Single-residue variants of a minibinder designed against a bacterial cupin

The target is a bacterial protein of the cupin family. Its binding site is a largely hydrophobic face of β-strands, bordered by loops and the N-terminal segment. The binder is a helical protein of 93 residues.

Target sequence: MNLYKDLPHDLGKEMFDELLNYQTLRIERIVSRGHVSPEEGWYDQEEHEWVVIIQGAGEIEFKNGPVKRLEAGDHINIPAHTKHRVNWTTPDKETIWLAVFYQ

Starting binder sequence: MDKEFFEALAEAFSEVREERGGLTAAQSILSILFTIAMYLNKMSPEEAKKNMNIDFSQFSEEDMEEIEEIAEEKLKRVEAKLEAYEEAKKLLQ

This is the structural model for those sequences.
Amino acid sequence: MNLYKDLPHDLGKEMFDELLNYQTLRIERIVSRGHVSPEEGWYDQEEHEWVVIIQGAGEIEFKNGPVKRLEAGDHINIPAHTKHRVNWTTPDKETIWLAVFYQ
Amino acid sequence: MDKEFFEALAEAFSEVREERGGLTAAQSILSILFTIAMYLNKMSPEEAKKNMNIDFSQFSEEDMEEIEEIAEEKLKRVEAKLEAYEEAKKLLQ
Repeated sequence: MNLYKDLPHDLGKEMFDELLNYQTLRIERIVSRGHVSPEEGWYDQEEHEWVVIIQGAGEIEFKNGPVKRLEAGDHINIPAHTKHRVNWTTPDKETIWLAVFYQ
Repeated sequence: MDKEFFEALAEAFSEVREERGGLTAAQSILSILFTIAMYLNKMSPEEAKKNMNIDFSQFSEEDMEEIEEIAEEKLKRVEAKLEAYEEAKKLLQ
């Protein structure tokens, strides 16, 4: 697949594409357009996560922590068991995230 | 250690991008992904390319060689930074 193309025609939900799943490493492409995490929920996972935005913009909120605004080229490492959620992505265009899940 | 890896990766990547003006965003991102796979999973560049669900046919052979070369350079810089950190820890014991 092309990281910037092959976008859904009708983006009702976030789209997730597996780019690599090999041993203990997973890499996904995530495409959103104004989508946010559910208001009442937090992601809390066993894996460490490194994420970069390659197009668009978004905000990650950490429970009892900071809110981090990310734009294209920005990245952040989220340690395992760190509660977080996406509280905003730009509605102007698709936001494309690359997420690296590692042990 | 893995948090230090991603911080070292970001630093090393910024240095190469400034030195090698003219990289496309796609080339830059792919070199990062290769470096990650090579470090975290000990994959060769060939294994990374074979196992990733990414269409590489849009890149010339010359472009792919450059992407892989950059990834190998970044890996060496990252490994050097991590080794220096471990040496500093030993001196404190």

All structures described here, like every gain, loss or lack of change in binding, are computed rather than measured. Each candidate carries one swap in the binder and is compared with the parent, the best design up to that point.

Candidate 1 carries K3E in helix 1, where the lysine only grazes target N77 and Y102. The swap is predicted to impair binding. The glutamate brushes the same residues and target P79, and binder I29 gains contact with target Y4, none of which explains the loss.

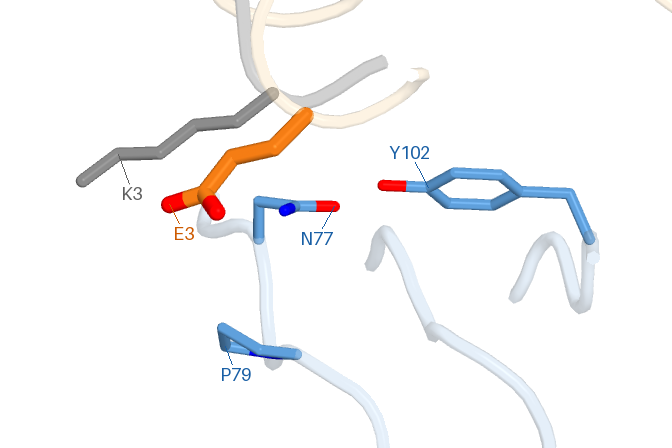
K3E beside target N77, P79 and Y102, with the old side chain in gray, the new one in orange and target residues in blue. Each close-up shows one of several predicted models, with close polar atoms joined by dashes; the description keeps to bonds found in a majority of the models.

Candidate 2, F6Y, alters a helix 1 phenylalanine that rests against target W50 and Y102. It is predicted to bind worse. No reliable pose emerges, perhaps because the added hydroxyl is hard to accommodate in this aromatic patch.

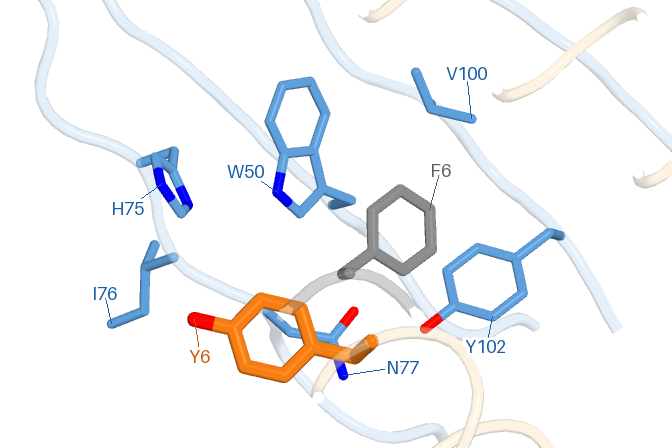
F6Y among target W50, H75, N77, V100 and Y102.

In candidate 3, Q58Y replaces a loop glutamine that hydrogen-bonds to target N2. This is predicted to be harmful. The tyrosine lies against N2 without the hydrogen bond, suggesting that ring packing is a poor substitute here.

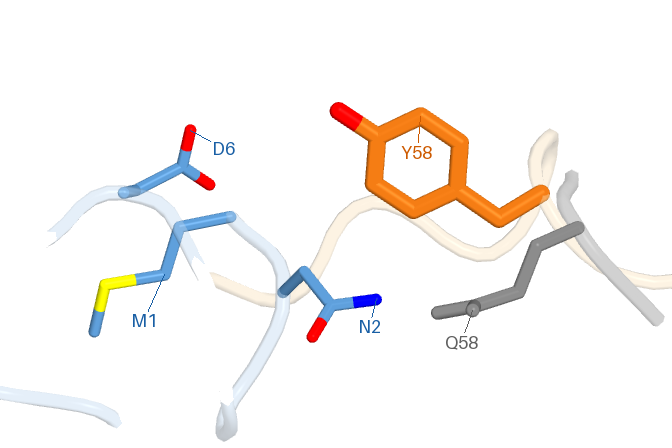
Q58Y with target M1, N2 and D6.

Candidate 4 makes the swap F6M at the ring that contacts target W50 and Y102, and is predicted to bind worse. Methionine reaches both residues, but binder L33, M43 and N51 lose their contacts with target L98, L20 and Y22, respectively. A flexible chain may seat the binder less firmly than a flat ring.

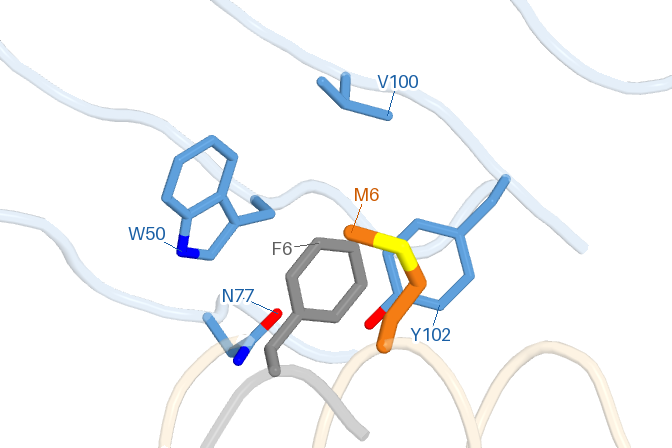
F6M with target W50, N77, V100 and Y102.

Candidate 5 carries D55V. The loop aspartate lies against target M1, and their backbones share a hydrogen bond. The swap is predicted to be very damaging, and the binder cannot be placed with confidence. The β-branched valine may disfavor the loop shape needed for backbone pairing.

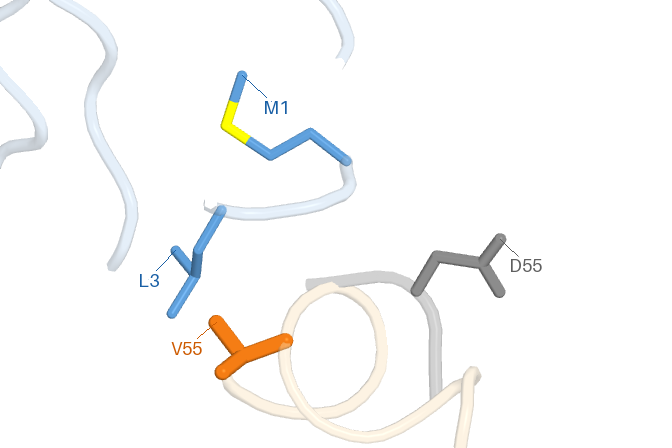
D55V near target M1 and L3, with the variant laid onto the parent's pose.

Candidate 6, Q58H, exchanges the glutamine that hydrogen-bonds to target N2. The swap is predicted to be harmless but brings no gain, so the parent is retained. Histidine makes no stable target contact, which suggests that the lost hydrogen bond alone does not explain Q58Y and that tyrosine's bulk may matter.

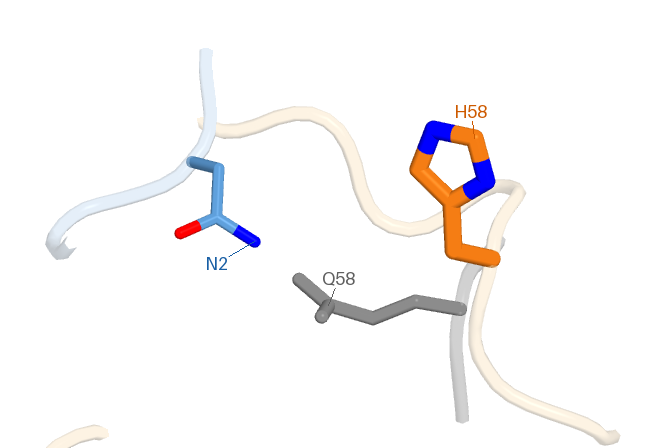
Q58H beside target N2.

In candidate 7, N53V alters a loop asparagine that hydrogen-bonds to the backbone of target E18, rests on target L19 and pairs with the L19 backbone. It is predicted to impair binding. Valine keeps both interactions with L19 but has no polar side chain to bond with E18, the likely cause of the loss.

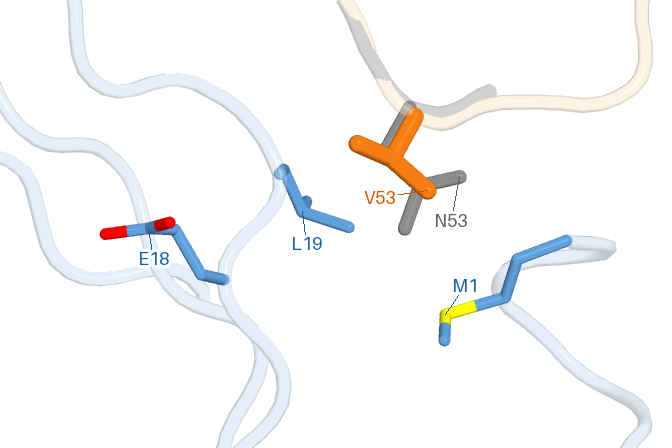
N53V with target M1, E18 and L19.

Candidate 8 introduces A37L in helix 2, where the alanine scarcely reaches target L20 and L25. It is predicted to bind better and becomes the parent. Leucine settles against L20, probably filling hydrophobic space that alanine leaves open. In helix 1, binder F6, L9 and A10 gain contacts with target V100, W50 and H75, respectively. Meanwhile, binder I32 and I36 lose contact with target W50, and I36 also with target L25, so the benefit may involve a broader repacking.

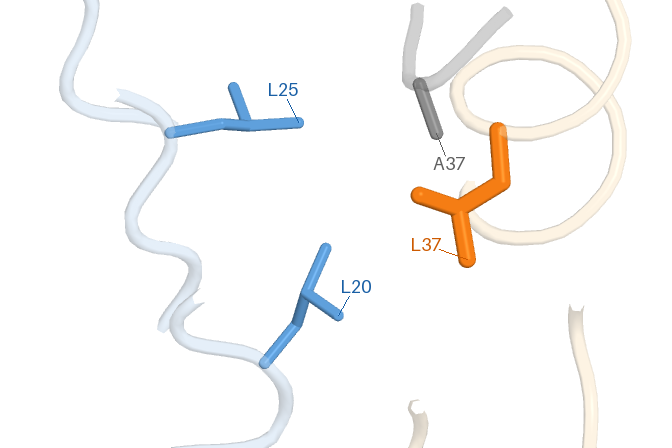
A37L beside target L20 and L25.

Candidate 9, F59P, replaces a loop phenylalanine that leans on target Y4. It is predicted to bind far worse, and its pose is uncertain. Proline removes the aromatic contact and constrains the backbone, either of which could unsettle the loop.

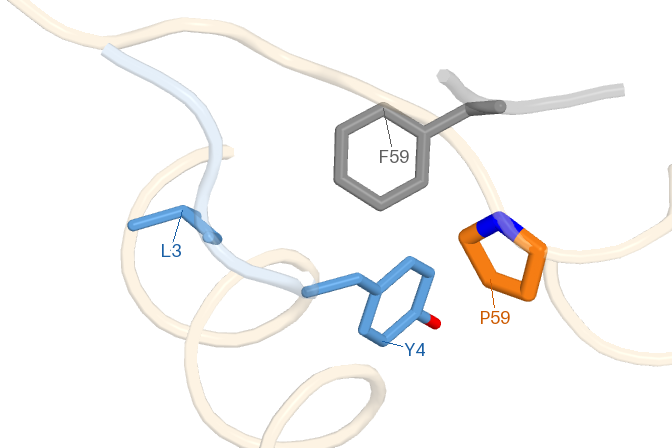
F59P near target L3 and Y4, with the variant laid onto the parent's pose.

Candidate 10 carries I32W at a helix 2 position in contact with target L98. The swap is predicted to impair binding severely. No dependable complex is obtained, plausibly because the indole is too large to fit between helix and sheet.

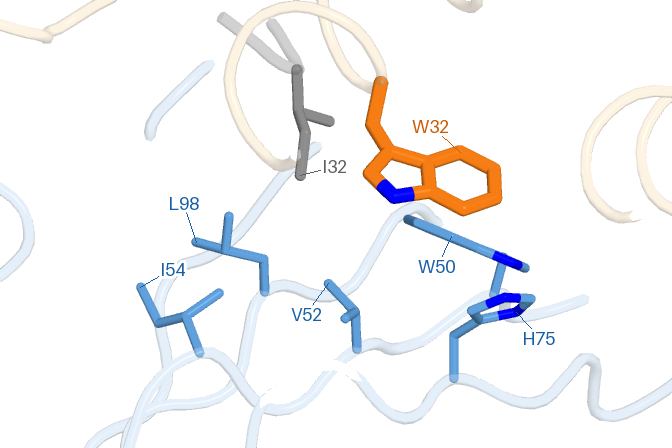
I32W among target W50, V52, I54, H75 and L98.

In candidate 11, Y85D changes a helix 4 tyrosine that has no lasting contact with the target. It is predicted to be very harmful and leaves the pose unresolved. Interface contacts do not explain this, although replacing a large ring with a charged residue that favors helices poorly could destabilize the binder's own fold.

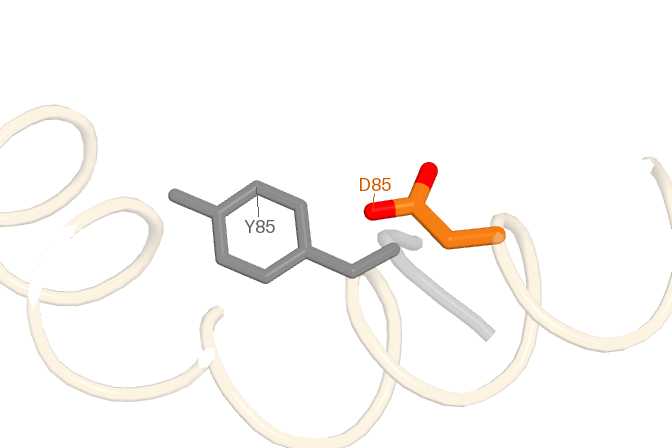
Y85D, with no target residue close enough to be drawn.

Candidate 12, L33Y, alters a helix 2 leucine nestled against target L19, I27 and L98. It is predicted to bind much worse, with no well-defined placement. This aliphatic patch probably has little room for a larger ring with a polar tip.

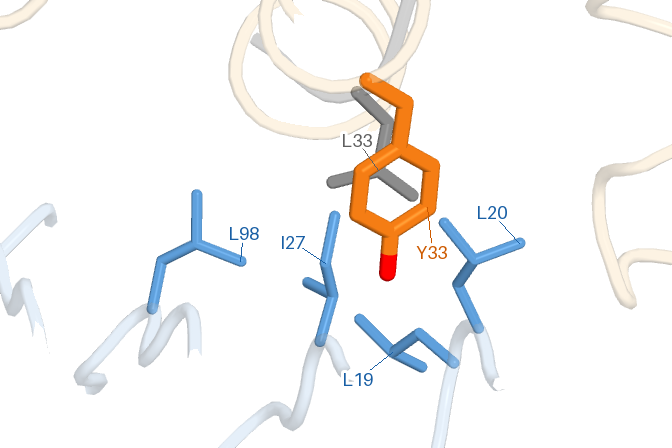
L33Y among target L19, L20, I27 and L98.

Candidate 13 makes the swap L30W, also in helix 2, where the leucine touches target L3. This is predicted to be highly damaging. The binder's position becomes uncertain, possibly because tryptophan crowds the target's N-terminal segment.

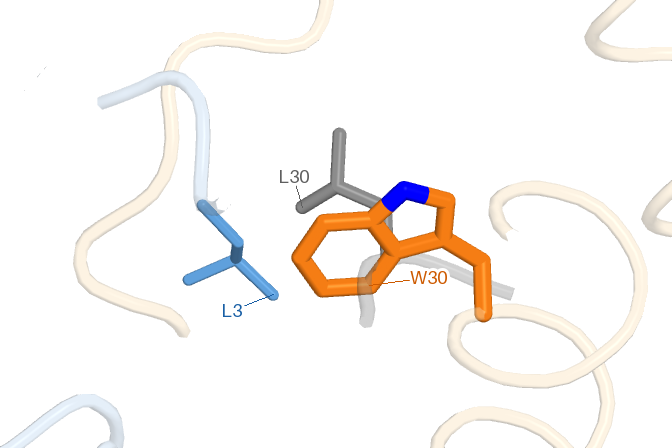
L30W beside target L3.

Candidate 14 applies K3E to the parent containing A37L, in which the lysine still only skims target N77 and Y102. Here the swap is predicted to improve binding, and K3E+A37L becomes the parent. Glutamate touches the same residues just as lightly, so the contacts do not explain the gain. The contrast with candidate 1 suggests that the effect of this charge reversal depends on the rest of the interface.

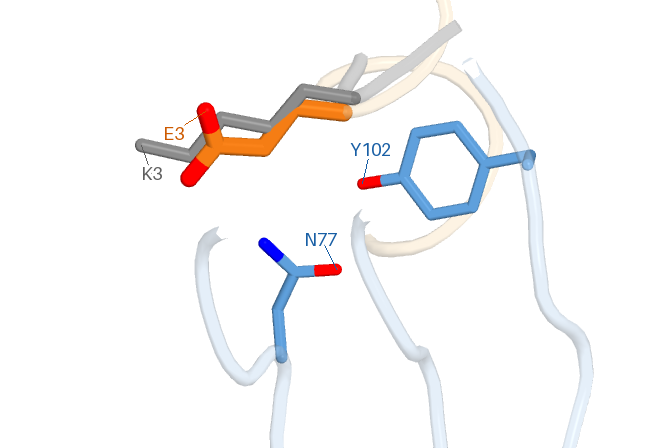
K3E with target N77 and Y102.

Candidate 15 carries T24E in the loop before helix 2, where the threonine makes no persistent target contact. It is predicted to bind far worse. The pose shifts: binder N41 and D55 gain packing against target L25 and M1, but binder F13 and A26 lose contact with target V52 and Y4, and binder R17 loses its hydrogen bond to the backbone of target A72. The threonine may cap helix 2 and so help to position the helices.

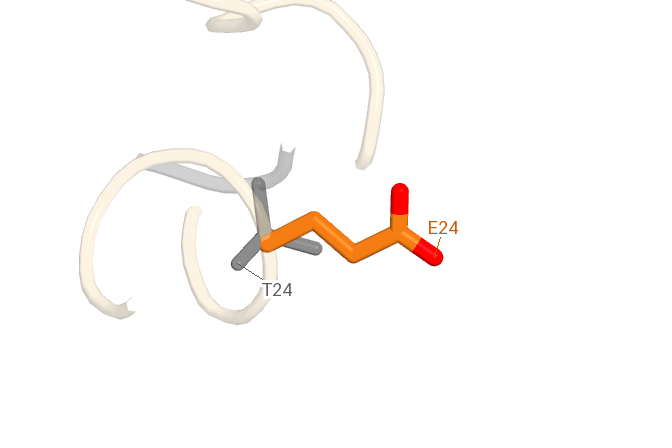
T24E, with the parent laid onto the new pose and no target residue close enough to be drawn.

Candidate 16 applies F6Y to the current parent, whose phenylalanine contacts target W50, V100 and Y102. The swap is predicted to impair binding greatly, and again no trustworthy pose results. Together with the earlier swaps at this position, this suggests a preference for a ring without a polar group.

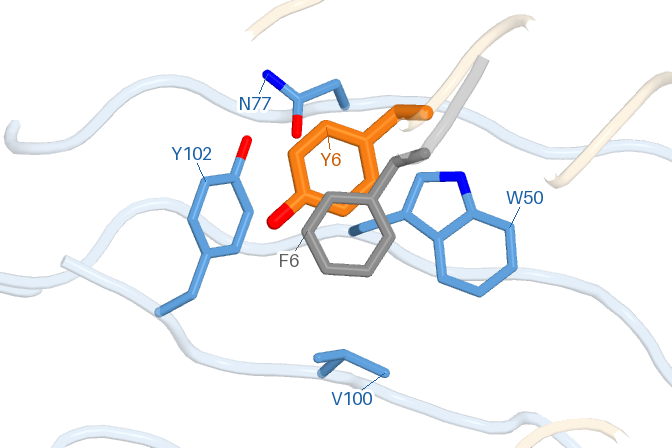
F6Y near target W50, N77, V100 and Y102, with the variant laid onto the parent's pose.

In candidate 17, A10G removes a helix 1 methyl group that sits against target H75. The swap is predicted to be helpful and is kept. Glycine only brushes target W50 and H75, while binder F6 gains a backbone hydrogen bond to W50 and binder I32 regains contact with it. Binder R17 loses its hydrogen bond to target A72. Although glycine usually weakens helices, the space it frees may let the binder close around W50.

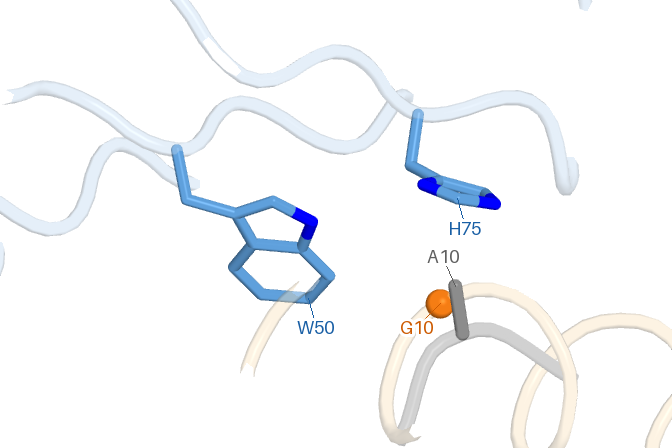
A10G beside target W50 and H75.

The best design overall is candidate 17, K3E+A10G+A37L. It is predicted to bind far better than the starting design, and its interface is modelled with confidence.

Final binder sequence: MDEEFFEALGEAFSEVREERGGLTAAQSILSILFTILMYLNKMSPEEAKKNMNIDFSQFSEEDMEEIEEIAEEKLKRVEAKLEAYEEAKKLLQ

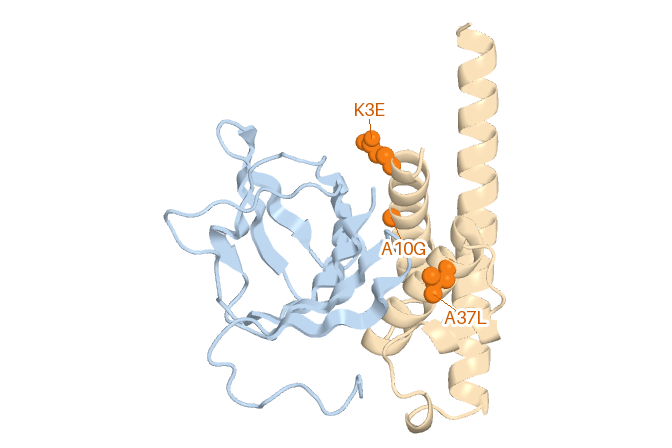
The final complex, with the target in pale blue, the binder in pale orange and the side chains changed by K3E+A10G+A37L as orange spheres.

For this target, the predictions favor a binder that covers the strands with closely fitted hydrophobic side chains. Helix 2 supplies medium-sized aliphatic residues: I29 against target R29 and I54, L30 against target L3, I32 against target W50 and L98, L33 against target L19, I27 and L98, and L37 against target L20. In helix 1, they favor phenylalanine at position 6, facing target W50, V100 and Y102, and glycine at position 10, beside W50. Glutamate at binder position 3 is favored only in the design that already has L37.

At the edge of the site, the predictions favor a binder loop that pairs with the backbone of target M1 and L19. It keeps N53 to bond with target E18, D55 beside target M1 and an aromatic F59 on target Y4, while position 58 accepts glutamine or histidine. The predictions argue against bulky aromatics at binder positions 30, 32 and 33, tyrosine at 6 or 58, methionine at 6, valine at 53 or 55 and proline at 59. They also disfavor acidic replacements for binder T24 and Y85, which may support the binder's shape without steadily touching the target.